Scientist: The target is Nuclear receptor 2C2-associated protein: MASPVDLSGSLKNKVSRIRVSSVLNKDVKQFGKQHLLDGDEETCWNSDQGSNQWVILDFSEDVQVSEIWIQFQGGFVGKVCSLEKQDSSLNTFVNVYTFYPSDSGQTQIFKLPEPVKMSTLKITFEQSTDLFGRITVYNLDIIGRSS

The starting minibinder is: QSNKNLTPEEKELVRLYKLQKKRLIKLKPAILKEMKARGASEEEMAAYKKEWLEVYNRVARQLKEVN

Backbone model:
């Protein structure tokens, strides 16, 4: 019998919907949510001012999340980030992981202690290195597998 | 000094820092536009410009140190 294939990898193709808390100047073309997952290092999502900016990813199916890969603009980094899941039977978010990115423009990788099953993922940027709370993300990837 | 003597890791850092500088230059006028639209004071705008310059100078220094 052949060994099982390891299906762990990017979950980008499982994302059915992206939502964000805000977009700088409401300029969706330049700073909109679509730039979070487009793989283009020259484009970004940029929030408006204010604390607790967030992104929400809905998956087309249940997934098991293992890692968060994120690339900020230095100076607009979420210093305290909350990863939350939404239970498909309830309309509430539950914190499952908290992580602390450094003020760096390099891709940063955060491995969860154990894979977490979810259908909806929320990241809240509770504090920013920017004085006015703004967040700039050039790339976001969620690593895991289908449930 | 010439980029031809850089390791692959150093070449990637040069590329990253150049991109980060370009991104910061683009972000400044967009953020100032938003601040003006919401009625930010001259003091608030000056504080942001100072912060922006500190970040920009850090990135520029990092690029210089690799080259």
């Amino acid at each position: 019998m052949a060994s099982p294939v390891d299906l762990s990898g990017s979950l980008k193709n499982k994302v059915s919907r992206i939502r964000v808390s805000s977009v700088l100047n409401k300029d969706v073309k330049q700073f909109g949510k679509q730039h979070l997952l487009d793989g283009d290092e020259e484009t970004c999502w940029n929030s408006d001012q204010g604390s607790n900016q967030w992104v929400i990813l809905d998956f087309s199916e249940d997934v098991q999340v293992s890692e968060i890969w994120i690339q900020f603009q230095g100076g607009f980094v979420g210093k305290v980030c909350s990863l939350e899941k939404q239970d498909s039977s309830l309309n509430t978010f539950v914190n499952v992981y908290t992580f602390y990115p450094s003020d760096s423009g390099q891709t940063q990788i955060f491995k969860l202690p154990e894979p977490v099953k979810m259908s909806t993922l929320k990241i809240t940027f509770e504090q920013s290195t920017d004085l006015f709370g703004r967040i700039t993300v050039y790339n976001l990837d969620i690593i895991g597998r289908s449930s | 000094q010439s980029n031809k003597n850089l390791t692959p890791e150093e070449k990637e850092l040069v590329r990253l820092y150049k991109l980060q500088k370009k991104r910061l230059i683009k972000l400044k006028p967009a953020i100032l536009k938003e601040m003006k639209a919401r009625g930010a004071s001259e003091e608030e705008m000056a504080a942001y410009k100072k912060e922006w310059l500190e970040v920009y100078n850090r990135v520029a220094r990092q690029l210089k140190e690799v080259n």

Every structure here is modeled, so each effect on binding is a prediction rather than a measurement.

The first round changes the binder with R15→N and R58→K. These arginines form salt bridges with the target's E41 and D103, respectively. Could you check whether this gives the target a stronger partner than the parent, our best design so far?

Colleague: No, an equivalent one is predicted, so the parent stays. N15 has no steady contact and K58 only grazes D103, suggesting that neither bridge is indispensable.

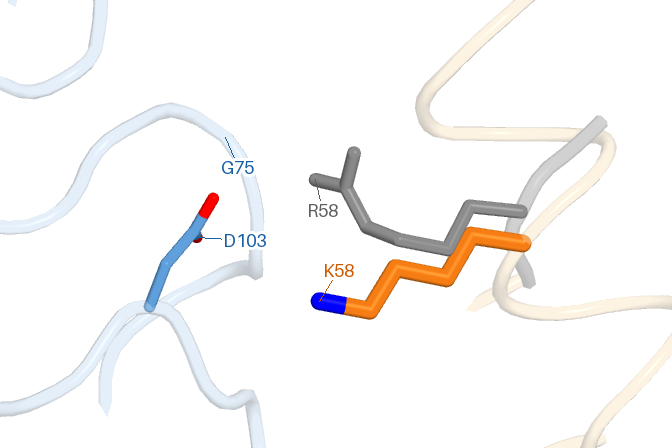
R58→K is shown with the old side chain gray, the new one orange, and target G75 and D103 blue. In every panel, a dashed line is a polar contact in that particular model; the discussion ignores those that don't recur across predictions.

Scientist: In helix 1, binder Q20 hydrogen-bonds to target Q73 and the G74 backbone, while L27 rests against target F31 and F76. Is Q20→T with L27→N harmful or helpful to the complex?

Colleague: Harmful, by prediction. No reliable binding pose emerges, so the new contacts are unknown. A polar asparagine may suit those aromatic rings poorly, but either change could be responsible.

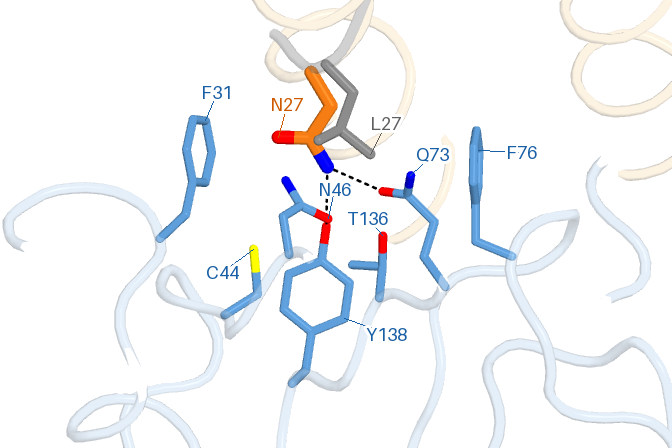
L27→N is shown with target F31, C44, N46, Q73, F76, T136 and Y138.

Scientist: Binder R15 pairs with target E41, and V55, in helix 2, lies against target G75. Is the R15→V, V55→S variant a weaker or stronger partner?

Colleague: Weaker, the model suggests, and it cannot be placed with confidence. Losing R15 is tolerated in the first round, so suspicion falls on serine replacing a nonpolar contact, though valine at 15 could also matter.

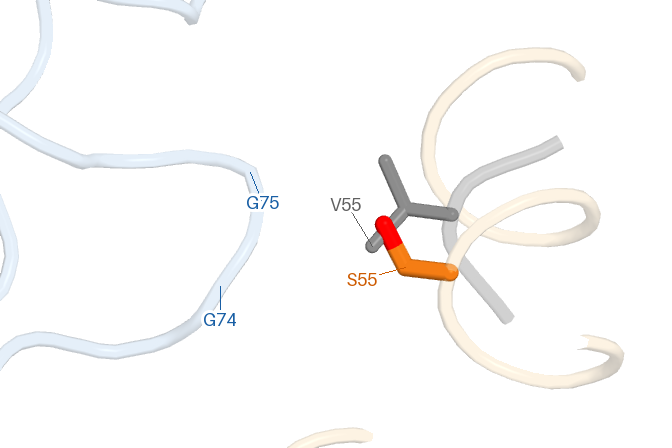
V55→S is shown with target G74 and G75.

Scientist: Next come Q20→D and E34→K. Binder Q20 bonds to target Q73 and G74, while E34 touches target L24 and N25 and sits near the like-charged D48. Does the pair strengthen or weaken the complex?

Colleague: It is predicted to do neither. K34 forms a salt bridge with target D27, but D20 only brushes target Q73 and G105, and binder L16 loses its contacts. Gains and losses may cancel.

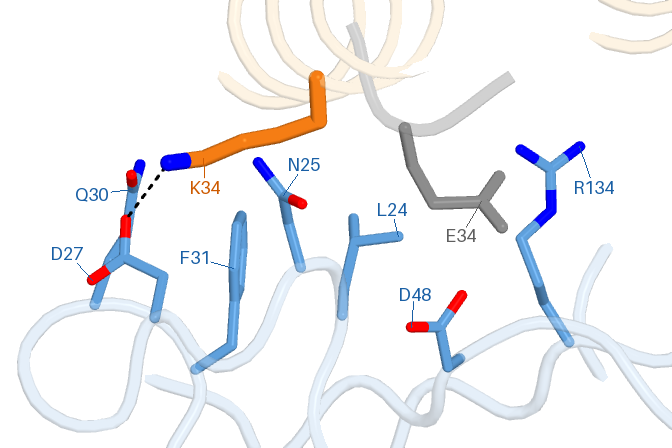
E34→K is shown with target L24, N25, D27, Q30, F31, D48 and R134.

Scientist: Binder A40, in the loop between the helices, has no steady target contact. Does A40→N give the target a stronger partner than the parent?

Colleague: Yes, a far stronger one is predicted, and it becomes the parent. N40 hydrogen-bonds to target Q49, and binder E34 now does too. The amide probably anchors the loop in a way that alanine's methyl cannot, outweighing the loss of binder L16's packing and Q20's bond to target Q73.

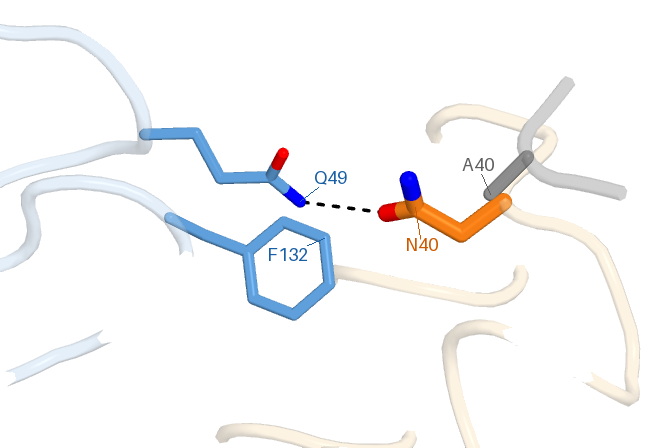
A40→N is shown with target Q49 and F132.

Scientist: Binder R15 still pairs with target E41, and A47 skims target L131. Is R15→K with A47→S harmful or helpful?

Colleague: Harmful, according to the prediction. K15 hardly reaches E41, and S47 stays marginal. Since that bridge disappears without cost in the first round, the contacts don't readily explain this.

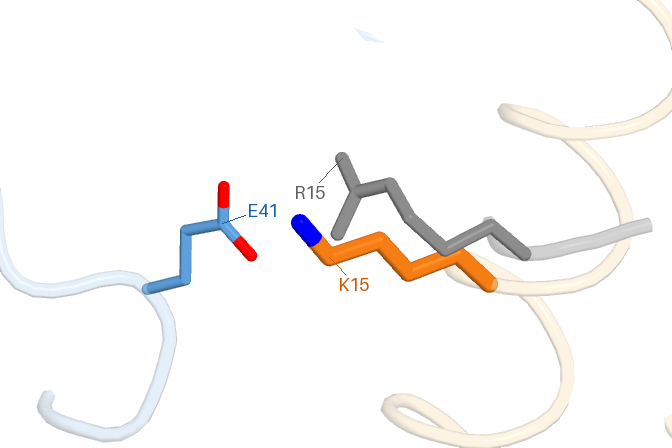
R15→K is shown with target E41.

Scientist: The binder's own L24 leans on target Q73. Is the L24→K variant a weaker or stronger partner?

Colleague: Far weaker, it appears from the model, with no trustworthy pose. Leucine probably fills a snug, partly buried spot where a charge is costly.

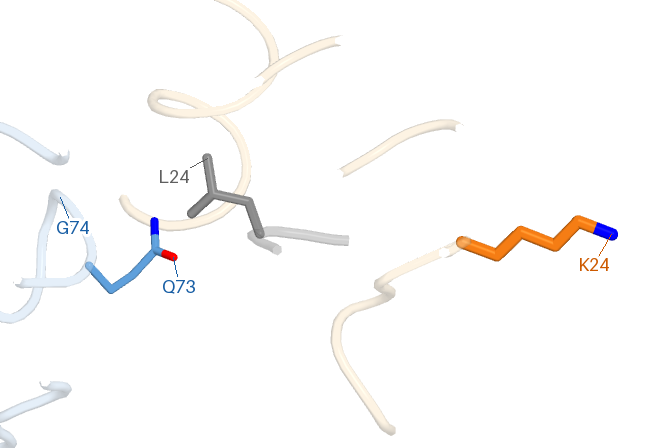
L24→K is shown laid onto the parent's pose, with target Q73 and G74.

Scientist: Binder Q20 now sits against target G105. Does Q20→S strengthen or weaken the complex?

Colleague: It weakens the predicted complex. S20 gives up that contact and only grazes target Q73, so serine may be too short to span the gap.

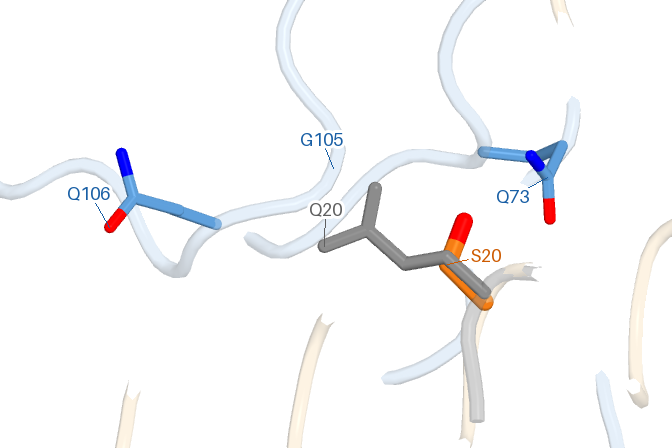
Q20→S is shown with target Q73, G105 and Q106.

Scientist: Binder R23 hydrogen-bonds to target Q71 and the E41 backbone and lies against Y138, while binder K33 brushes target N25. Would R23→E with K33→Y make a stronger partner than the parent?

Colleague: No, the computed result is equivalent. E23 keeps the Y138 contact, touches target C44 and hydrogen-bonds to target N46, while Y33 settles against N25. These contacts may compensate for arginine's lost bonds.

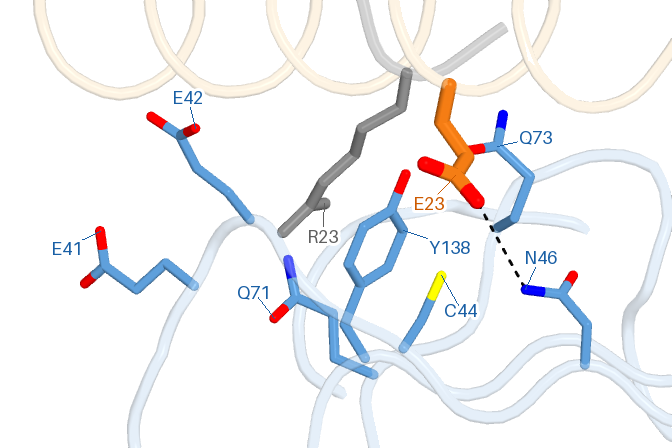
R23→E is shown with target E41, E42, C44, N46, Q71, Q73 and Y138.

Scientist: Binder R38 forms a salt bridge with target D48 and touches Q49, the hydrogen-bond partner of binder N40. Are R38→H and N40→T together harmful or helpful?

Colleague: Very harmful, the prediction says. H38 still touches Q49 but loses the bridge, and T40 loses the hydrogen bond. A new bridge from binder E34 to target R134 apparently cannot make up for them, though the two changes' shares are unknown.

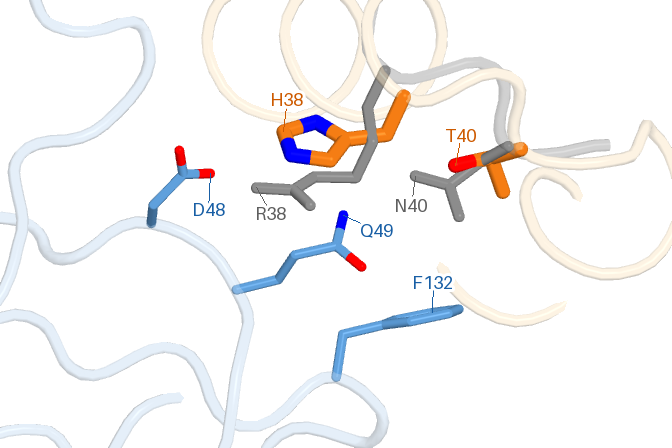
R38→H and N40→T are shown with target D48, Q49 and F132.

Scientist: Binder M35 presses against target F132, and E51 bonds to the target's L131 backbone beside the like-charged D130. Is the M35→Q, E51→D variant weaker or stronger?

Colleague: Much weaker, as modeled. Q35 scarcely meets F132, while D51 touches L131 but loses the bond and stays near D130. Binder E34 also loses its bond to target Q49. The pair probably sacrifices nonpolar packing without relieving the repulsion.

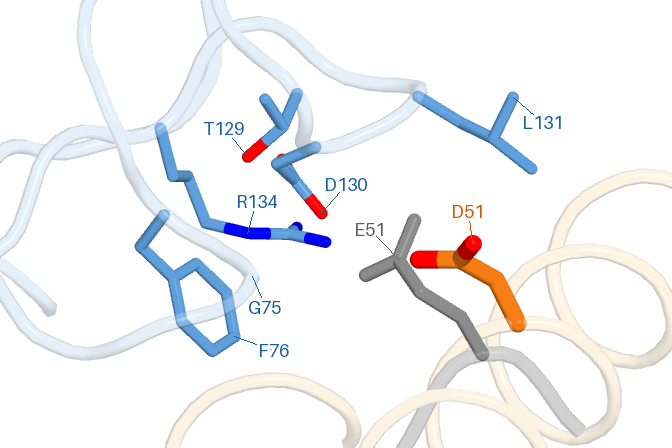
E51→D is shown with target G75, F76, T129, D130, L131 and R134.

Scientist: Binder R58 holds target D103 through a salt bridge and a hydrogen bond to its backbone. Does R58→H strengthen or weaken the complex?

Colleague: It is expected to weaken it. H58 makes no steady contact, probably because histidine is shorter and mostly uncharged. Lysine, tolerated in the first round, at least retains the charge.

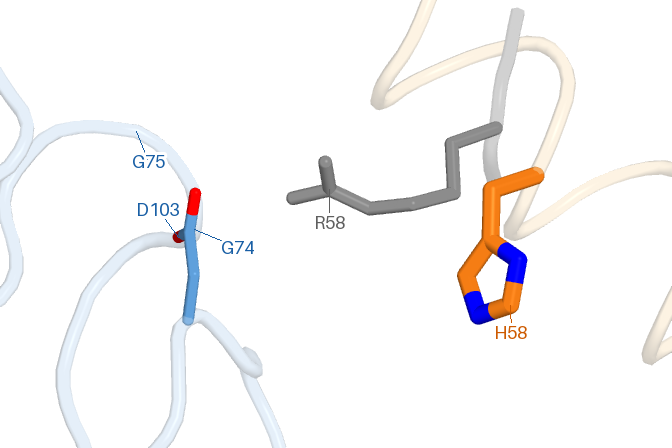
R58→H is shown with target G74, G75 and D103.

Scientist: Binder Y48 touches target F76, and E51 still bonds to target L131 beside D130. Could you check whether Y48→F with E51→A gives a stronger partner?

Colleague: Yes, a stronger one is predicted, and both changes enter the parent. F48 keeps the F76 contact, while A51 makes no lasting contact. Removing the repulsion may be worth more than the lost hydrogen bond, although dropping tyrosine's hydroxyl could contribute.

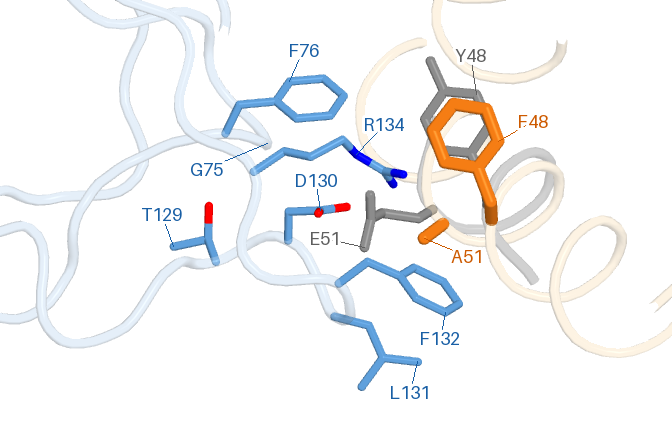
Y48→F and E51→A are shown with target G75, F76, T129, D130, L131, F132 and R134.

Scientist: Binder E34 touches target L24 and bonds to N25 and Q49, close to the acidic D48. Binder R58 pairs with target D103. Is E34→Q with R58→K harmful or helpful?

Colleague: Harmful in the prediction, even though Q34 hydrogen-bonds to both D48 and Q49. K58 loses the salt bridge, a plausible cost, but that change is tolerated alongside R15→N, so the cause remains uncertain.

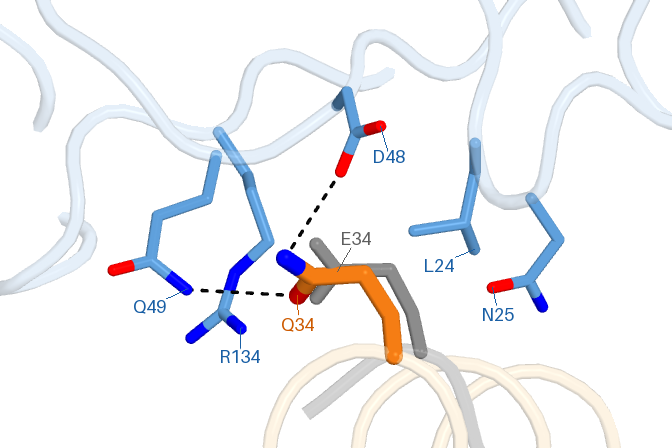
E34→Q is shown with target L24, N25, D48, Q49 and R134.

Scientist: The parent therefore keeps E34 beside target D48 and Q49, and its A51 has no steady contact. Is the E34→A, A51→H variant a weaker or stronger partner?

Colleague: Stronger, it appears from the model, and it becomes the parent. A34 nestles against target L24 and N25, and binder R38 regains its bridge to D48. H51 hydrogen-bonds to the target's G75 backbone and touches F76 and D130. Both relief of repulsion and histidine's added contacts could contribute.

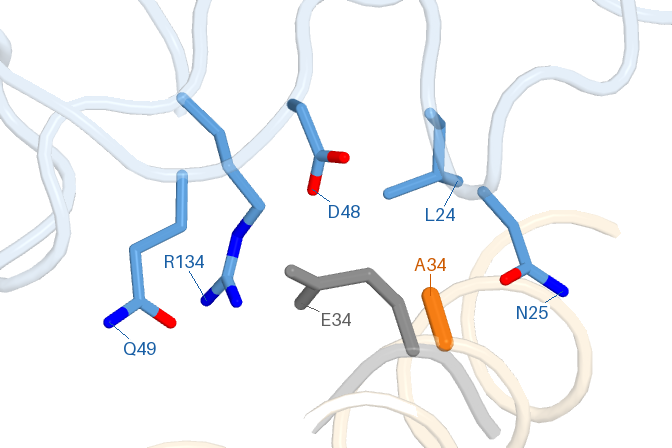
E34→A is shown with target L24, N25, D48, Q49 and R134.

Scientist: Binder Q20 touches target G105, and F48 touches target F76. Does Q20→E with F48→W strengthen or weaken the complex?

Colleague: Neither, by prediction, so the parent stays. E20 bonds to target Q73, and W48 adds contact with target F132 and a bond to D130. However, binder N40 loses its bond to target Q49, and binder L27 leaves F76, which may offset the gains.

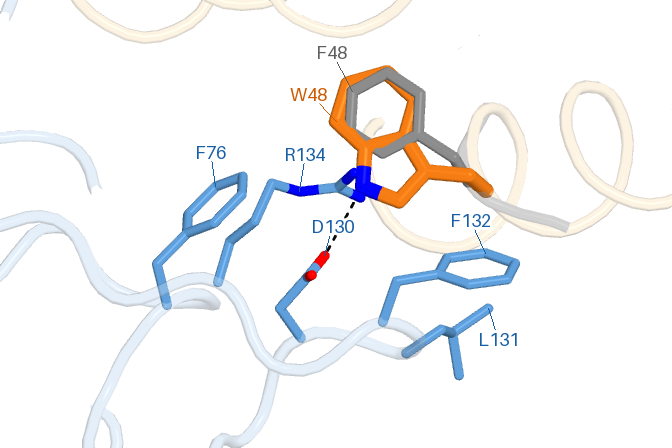
F48→W is shown with target F76, D130, L131, F132 and R134.

Scientist: Binder A30 lies against target F31. Does A30→S give the target a stronger partner than the parent?

Colleague: No, an equivalent one is expected, so alanine stays. S30 keeps the same contact, and its hydroxyl seems to add nothing.

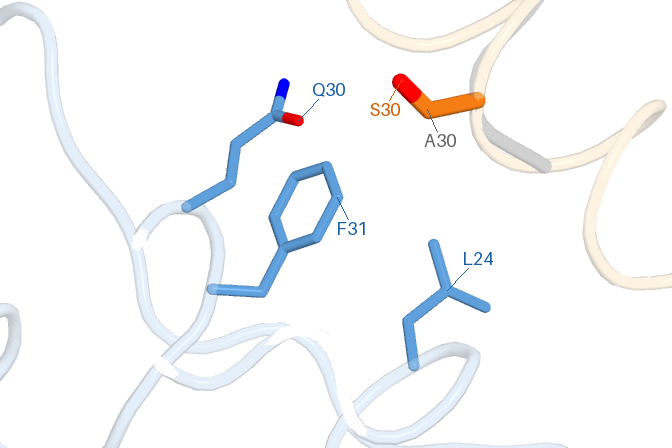
A30→S is shown with target L24, Q30 and F31.

Scientist: Which design ranks best overall?

Colleague: The one carrying E34→A, A40→N, Y48→F and E51→H relative to the start. It is predicted to be a far stronger partner, with a confidently modeled interface: QSNKNLTPEEKELVRLYKLQKKRLIKLKPAILKAMKARGNSEEEMAAFKKHWLEVYNRVARQLKEVN

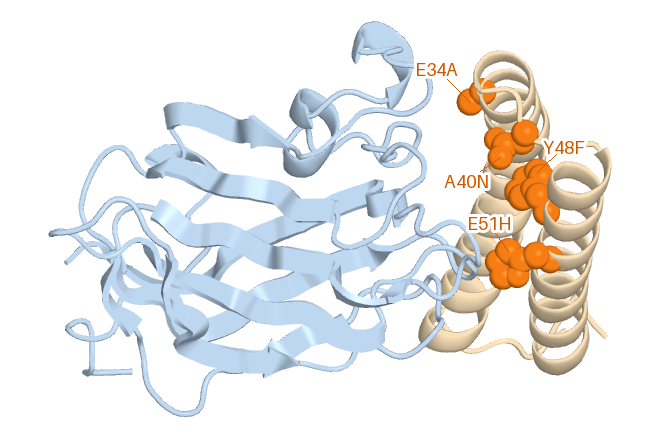
The whole final complex is shown with the target pale blue, the binder pale orange, and side chains that differ from the start as orange spheres.

Scientist: What does this target want from a binder?

Colleague: The predictions favor nonpolar side chains over the target's F31, F76 and F132, supplied by binder L27, I31, M35 and F48, with a small residue at 30. Alongside them, binder L24 covers target Q73, and V55 covers target G75.

Around that core, they favor polar groups that reach a partner. The clearest case is binder N40, bonding to target Q49. Binder R38 and R58 meet target D48 and D103, and H51 bonds to the target's G75 backbone. Near target D48 and D130, alanine at binder position 34 and histidine at 51 are preferred to acids, though that evidence comes from paired changes.

The predictions argue against lysine at 24, serine at 20 and histidine at 58, each unfavorable alone. More tentatively, they discourage polar replacements at 27, 35 and 55, and giving up the bonds at 38 and 40 together.